# Designing a minibinder against glutaredoxin

Target, glutaredoxin: MTTVTLYTTSTCPYCRNAKSLLANKGVEVQEFNIEFDSARRKEMMALSGRRSVPQIFIGDHHVGGFDDLALLDRQGGLMALLA

Starting binder: NNLSASESRKLFADHIEETIIEILWDFFDELQRKYGINDMKKVVELLTAEGAWKALRRKKPGIKISRSSFYRYFYAFKEKALNELSNQ

Computed backbone of the complex, before any changes:
Amino acid sequence: MTTVTLYTTSTCPYCRNAKSLLANKGVEVQEFNIEFDSARRKEMMALSGRRSVPQIFIGDHHVGGFDDLALLDRQGGLMALLA
Amino acid sequence: NNLSASESRKLFADHIEETIIEILWDFFDELQRKYGINDMKKVVELLTAEGAWKALRRKKPGIKISRSSFYRYFYAFKEKALNELSNQ
């Protein structure tokens, strides 16, 4: 089973968009809200090389942020990676 | 796109809070680098409304918010943050 991991904050609009996209595909996610969690924020930065949210991972594969997820989905790659 | 007045206020409030969080993260990184402070609760306690306001003006120079309105958002945020961090 491939885990989809999402790093978020509570008020981030792109984070809400990412959650909505994944939910519409029937994908369960492991969400880490990093708003006040410095350890998880450091983890996200180390794994992604980025400081911004959201950051999405499918297993060990770094998808990127919402725009990257949306592009992957439009190309049919999201469900392929989850299969 | 015809957002209601309440929807517009929520989007603006979310944007202000998101910016305060970014300011908090920058401040955390600064205090960690300069003083070795790794405690988010301590960093939130040390962040002042005036410091956050100055950072907002640098980070978002075109944002249309009064100092007094920003302070209301900031103190609401600080109360929420300290409550959440005290439950860890």

The structures described here were computed rather than measured, so every effect on binding should be read as a prediction.

## Helix 1 along the target surface

The first round tested D29Q in helix 1 of the binder, and the variant scored far below the starting sequence. D29 had formed a salt bridge with target R41, whereas with glutamine the model could not settle on a bound arrangement. Glutamine is longer and uncharged, which suggests that a negative charge near this arginine helped to position the binder.

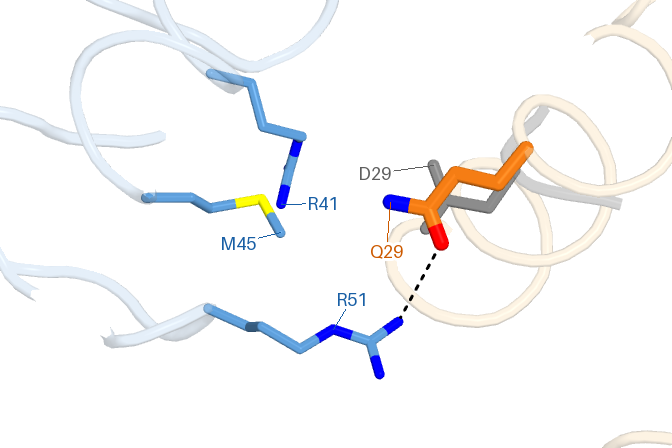
D29Q is shown near target R41, M45 and R51, with the old side chain in gray, the new one in orange and target residues in blue. Throughout, dashed lines are the polar contacts of just the one model drawn; the text goes by what most predictions agree on, which may be fewer bonds.

L24M, also in helix 1, was predicted to be neutral and was not kept. Methionine lay against target F36 as leucine had, consistent with either hydrophobic side chain suiting the ring. Nearby, binder W25 exchanged its packing against target T9 and I34 for E35, D37 and S38, and binder M40 lost touch with F36.

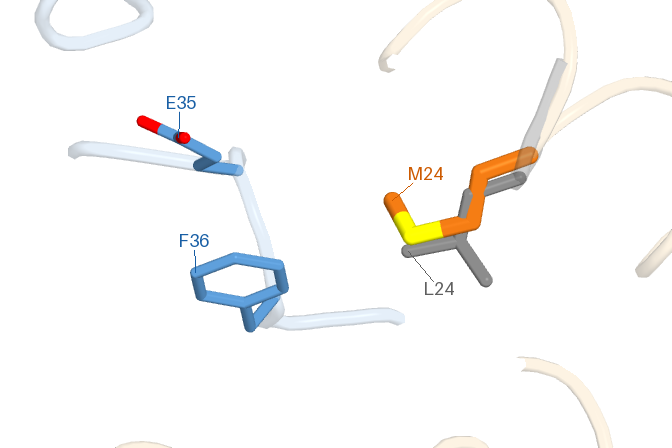
L24M is shown beside target E35 and F36.

Round 3 introduced E18Q, which was predicted to boost binding. The glutamate had only grazed the target loop at T11, C12 and P13. Glutamine hydrogen-bonded to target T9 and T11 and rested against C12. An amide can donate as well as accept hydrogen bonds and is easier to remove from water than a carboxylate, which probably suited these threonines. This variant became the parent sequence, the best so far and the basis for further mutations.

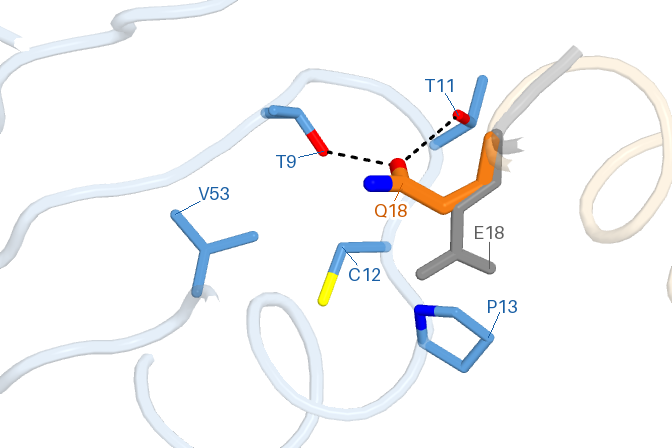
E18Q is shown with target T9, T11, C12, P13 and V53.

With D14L, the binder scored about level with the parent sequence, so D14 stayed. Leucine preserved the contact with target T11 but gave up a salt bridge to target R16. A bridge that the parent sequence made from binder D29 to target R51 also disappeared, as did a close approach of like charges between binder E17 and target E35. These changes may have offset one another.

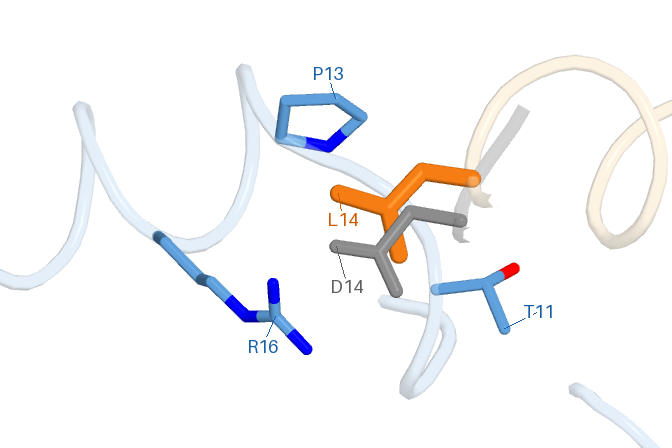
D14L is shown near target T11, P13 and R16.

W25E made the design far less likely to bind, by the model. From the middle of helix 1, the tryptophan had touched target T9, I34 and R41 and hydrogen-bonded to the backbone of target E35. The glutamate variant had no reliable placement on the target. A negative charge near R41 apparently could not replace the broad indole ring.

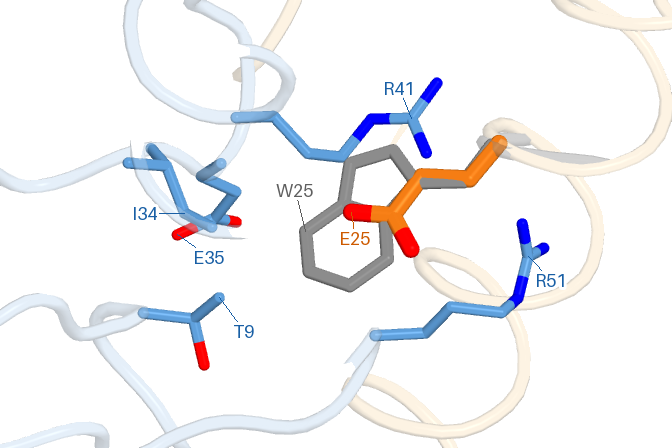
W25E is laid onto the pose of the parent sequence, with target T9, I34, E35, R41 and R51.

Round 6 tried W25Q, and this was predicted to be strongly deleterious. Again the model found no dependable complex. Since glutamine is neutral, the charge of glutamate was unlikely to be the whole explanation for the previous result. Both mutations removed a large, flat packing surface, and W25 was retained.

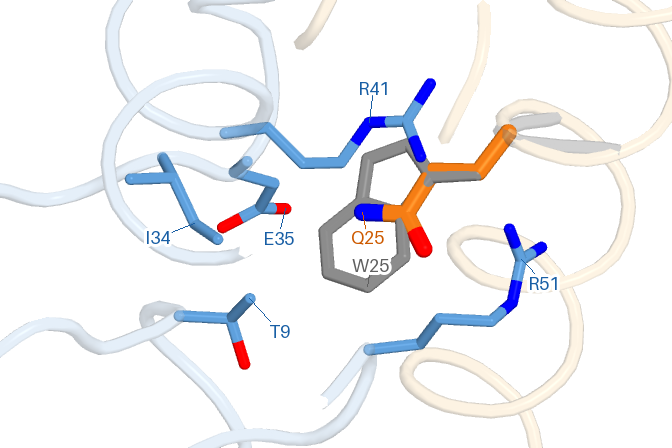
W25Q is superimposed on the pose of the parent sequence, beside target T9, I34, E35, R41 and R51.

## Around target E35, F36 and T11

In helix 4, E84F was predicted to be beneficial. Both the old and new side chains contacted target F36, so the partner stayed the same while the chemistry changed. An aromatic ring probably made a better neighbor for F36 than a carboxylate did, adding to the nonpolar binder residues already around it. F84 was carried forward alongside Q18.

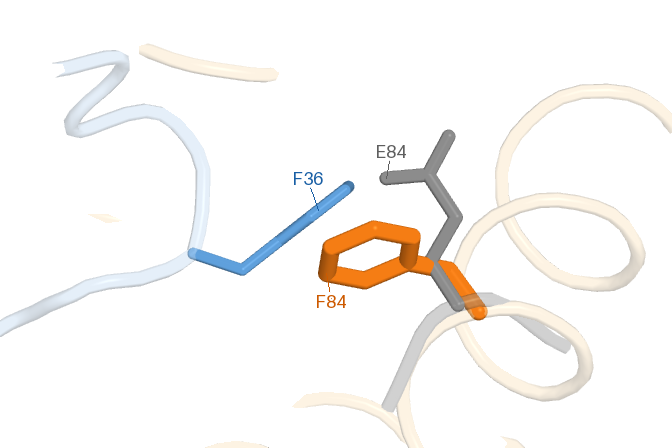
E84F is shown next to target F36.

Back in helix 1, E17T scored above the parent sequence and was adopted. E17 had touched target T11 while holding its negative charge close to target E35. Threonine kept the T11 contact without that charge, and binder I21 gained a contact with target T9. Relief of repulsion is a plausible explanation, perhaps helped by the added packing.

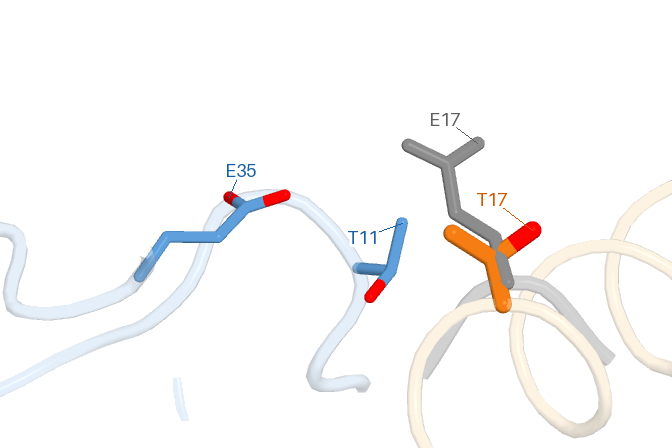
E17T is shown with target T11 and E35.

Round 9 tested D14P, which was predicted to diminish binding and was dropped. In the parent sequence at this stage, D14 lay against target T11. Proline scarcely reached that residue, and the bridge from binder D29 to target R51 was lost. Leucine had been tolerated here despite losing the same bridge, so the likelier causes were the reduced T11 contact or the tendency of proline to disturb a helix.

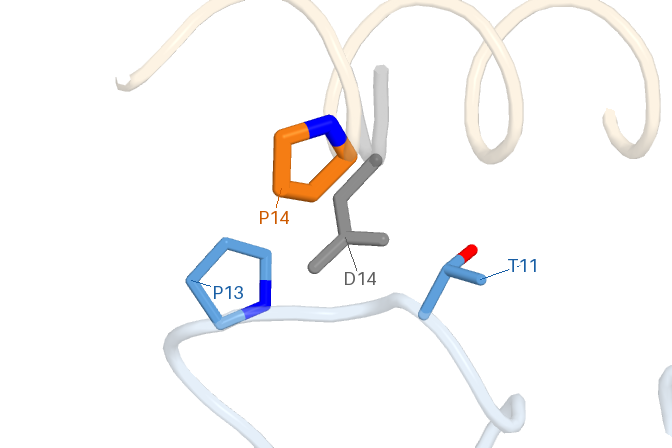
D14P is shown near target T11 and P13.

## The target helix carrying S38, R41 and K42

F28D, in helix 1, made the design more likely to bind, by the model. Phenylalanine had simply leaned on target S38, whereas aspartate hydrogen-bonded to it and formed a salt bridge with target R41. These interactions seemingly outweighed the loss of the bridge between binder D29 and target R51. Read beside E84F, the result suggests that a ring or an acid is useful according to what it faces, here a polar, positively charged patch. D28 joined the parent sequence.

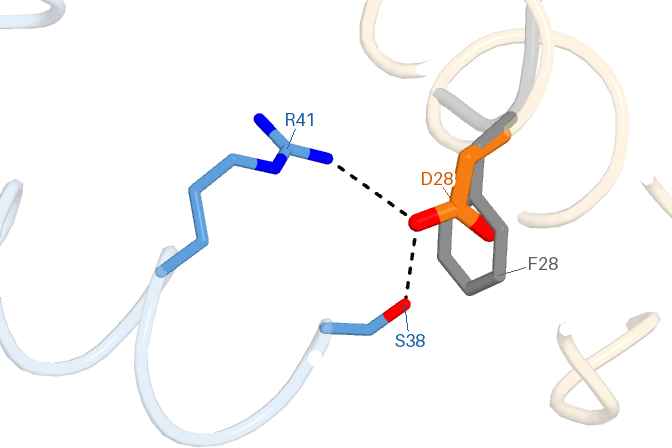
F28D is shown beside target S38 and R41.

The helix 2 mutation M40H scored below the parent sequence and was set aside. Methionine had contacted target F36, and histidine reached both F36 and S38. However, binder L24 lost its contact with F36, and binder W25 lost its hydrogen bond to the target E35 backbone. The stiffer, more polar ring may have gained its extra contact at the expense of more valuable ones.

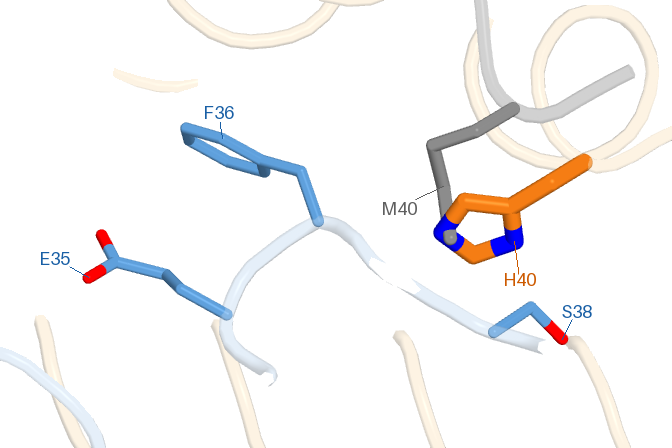
M40H is shown with target E35, F36 and S38.

In round 12, Q32E left predicted binding essentially unchanged, and Q32 remained. A hydrogen bond from this helix 1 position to target K42 became a salt bridge with the same lysine. Water competes strongly for charged groups, which may explain why a charge pair offered no clear advantage over the existing polar contact.

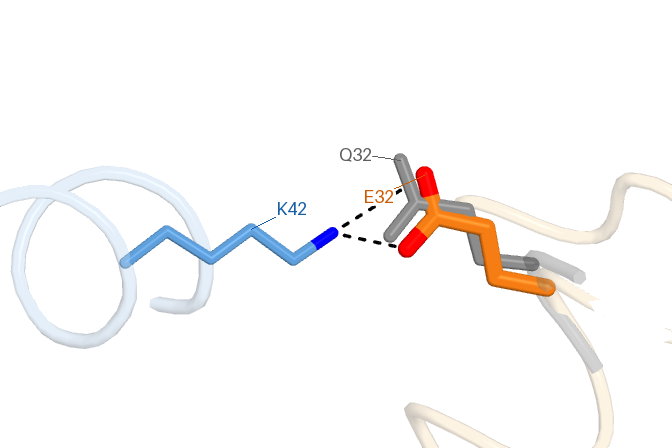
Q32E is shown next to target K42.

## Packing against the target loops

A81V, in helix 4, was predicted to diminish binding sharply and was rejected. Valine touched target F36 as alanine had, while binder I21 lost its contact with target T9. The contacts alone hardly explain so large an effect. One possibility is that the branched side chain needed more room than was available beside F36 and shifted the binder.

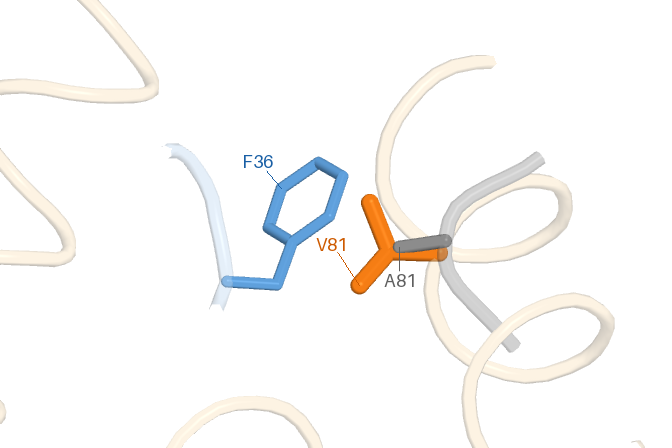
A81V is shown beside target F36.

Next came Q18Y, which was predicted to be deleterious. Glutamine had hydrogen-bonded to target T9 and T11 and fitted against T9 and C12, but tyrosine contacted target V53 instead. Binder D14 and I21 also lost their respective contacts with T11 and T9. The bulky ring probably could not reproduce the fit of the amide against this loop, and Q18 was kept.

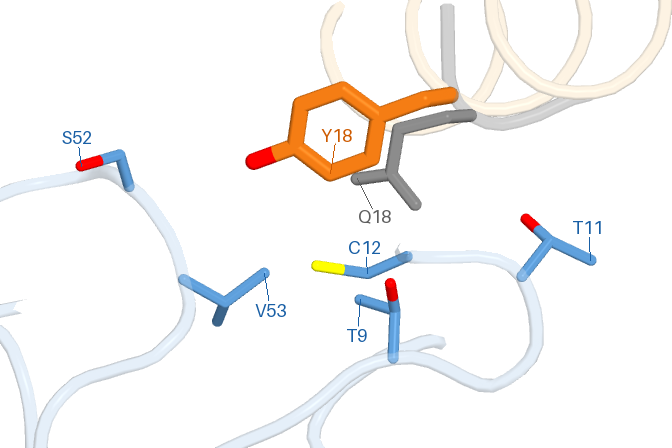
Q18Y is shown with target T9, T11, C12, S52 and V53.

The L24D variant scored far below the parent sequence and went no further. Leucine had rested against target F36, whereas aspartate made no consistent contact with the target. The contacts from binder D14 to target T11 and from binder I21 to target T9 were lost as well. Together with the neutral L24M result, this suggests that position 24 accepted some variation in shape but needed hydrophobic character.

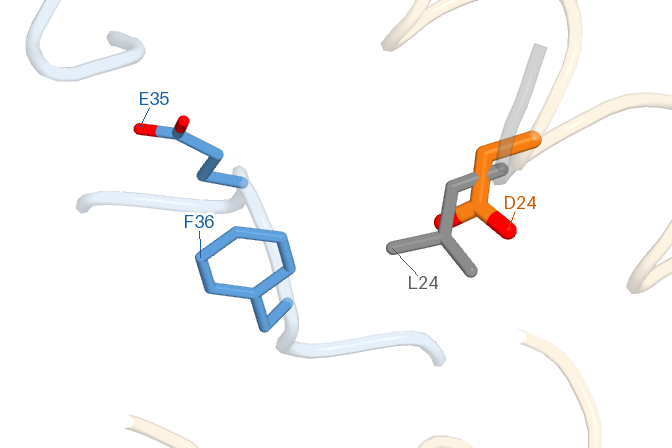
L24D is shown near target E35 and F36.

Round 16 tested W25N, and the model rated the design far less likely to bind. In the parent sequence, W25 contacted target T9, I34, R41 and V53, hydrogen-bonded to the E35 backbone, and made a backbone hydrogen bond with R41. With asparagine, no trustworthy bound structure emerged, so tryptophan stayed. As with glutamate and glutamine, a smaller polar side chain seemed unable to span this site.

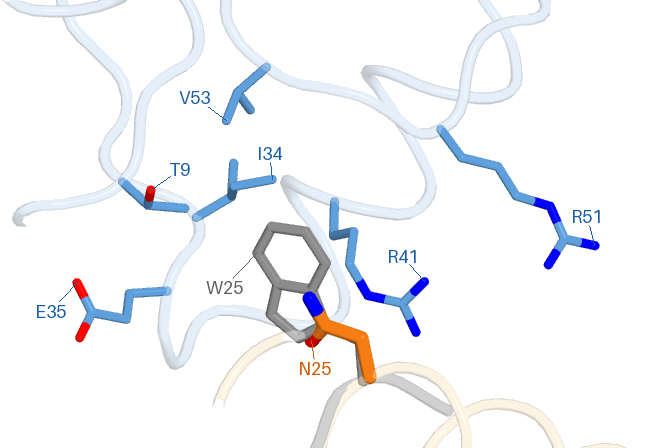
W25N is shown among target T9, I34, E35, R41, R51 and V53.

I21V, in helix 1, was predicted to be neutral and was not adopted. Valine, one carbon smaller, still touched target E35 but no longer reached target T9. The T9 contact therefore appeared dispensable, and its loss alone was unlikely to explain the results for A81V, Q18Y or L24D.

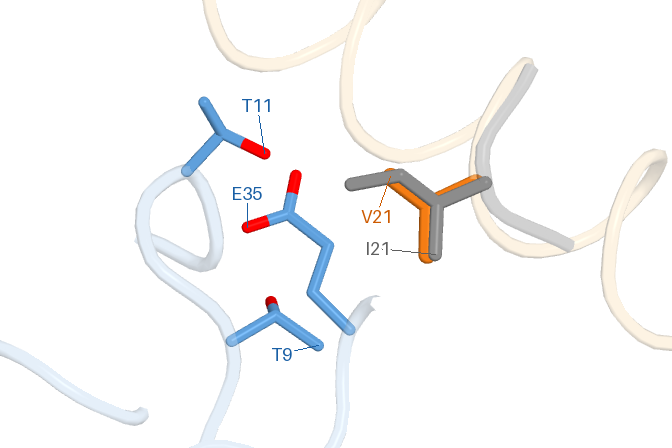
I21V is shown with target T9, T11 and E35.

## The whole interface

The best design combined E17T, E18Q, F28D and E84F. It scored far above the starting sequence, and its interface was predicted with confidence.

Final binder: NNLSASESRKLFADHITQTIIEILWDFDDELQRKYGINDMKKVVELLTAEGAWKALRRKKPGIKISRSSFYRYFYAFKEKALNFLSNQ

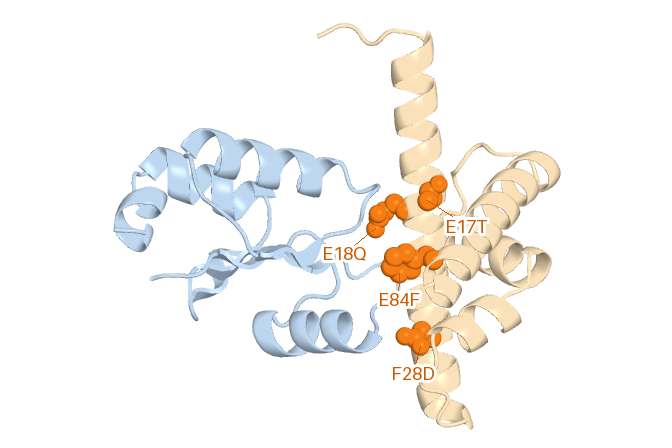
The final complex is shown with the target in pale blue, the binder in pale orange and the side chains that differ from the start as orange spheres.

The predictions favor a binder anchored by tryptophan at position 25, where it spans target T9, I34, R41 and V53 and bonds to the E35 backbone. Around target F36 they favor a nonpolar cluster: leucine or methionine at 24, methionine at 40, a small alanine at 81 and phenylalanine at 84, together with F77, which was not varied.

At the polar parts of the site, the model prefers glutamine at 18 for target T9 and T11, an uncharged threonine at 17 near target E35, and aspartates at 28 and 29 facing target S38, R41 and K42. Binder D26 pairs with target R51 but was not tested. Positions 14, 21 and 32 appear to allow some variation.

The changes to avoid, by these predictions, are smaller polar residues at 25, loss of the aspartate at 29, acidic side chains beside target E35 or F36, histidine at 40, added bulk at 18 or 81, and proline at 14.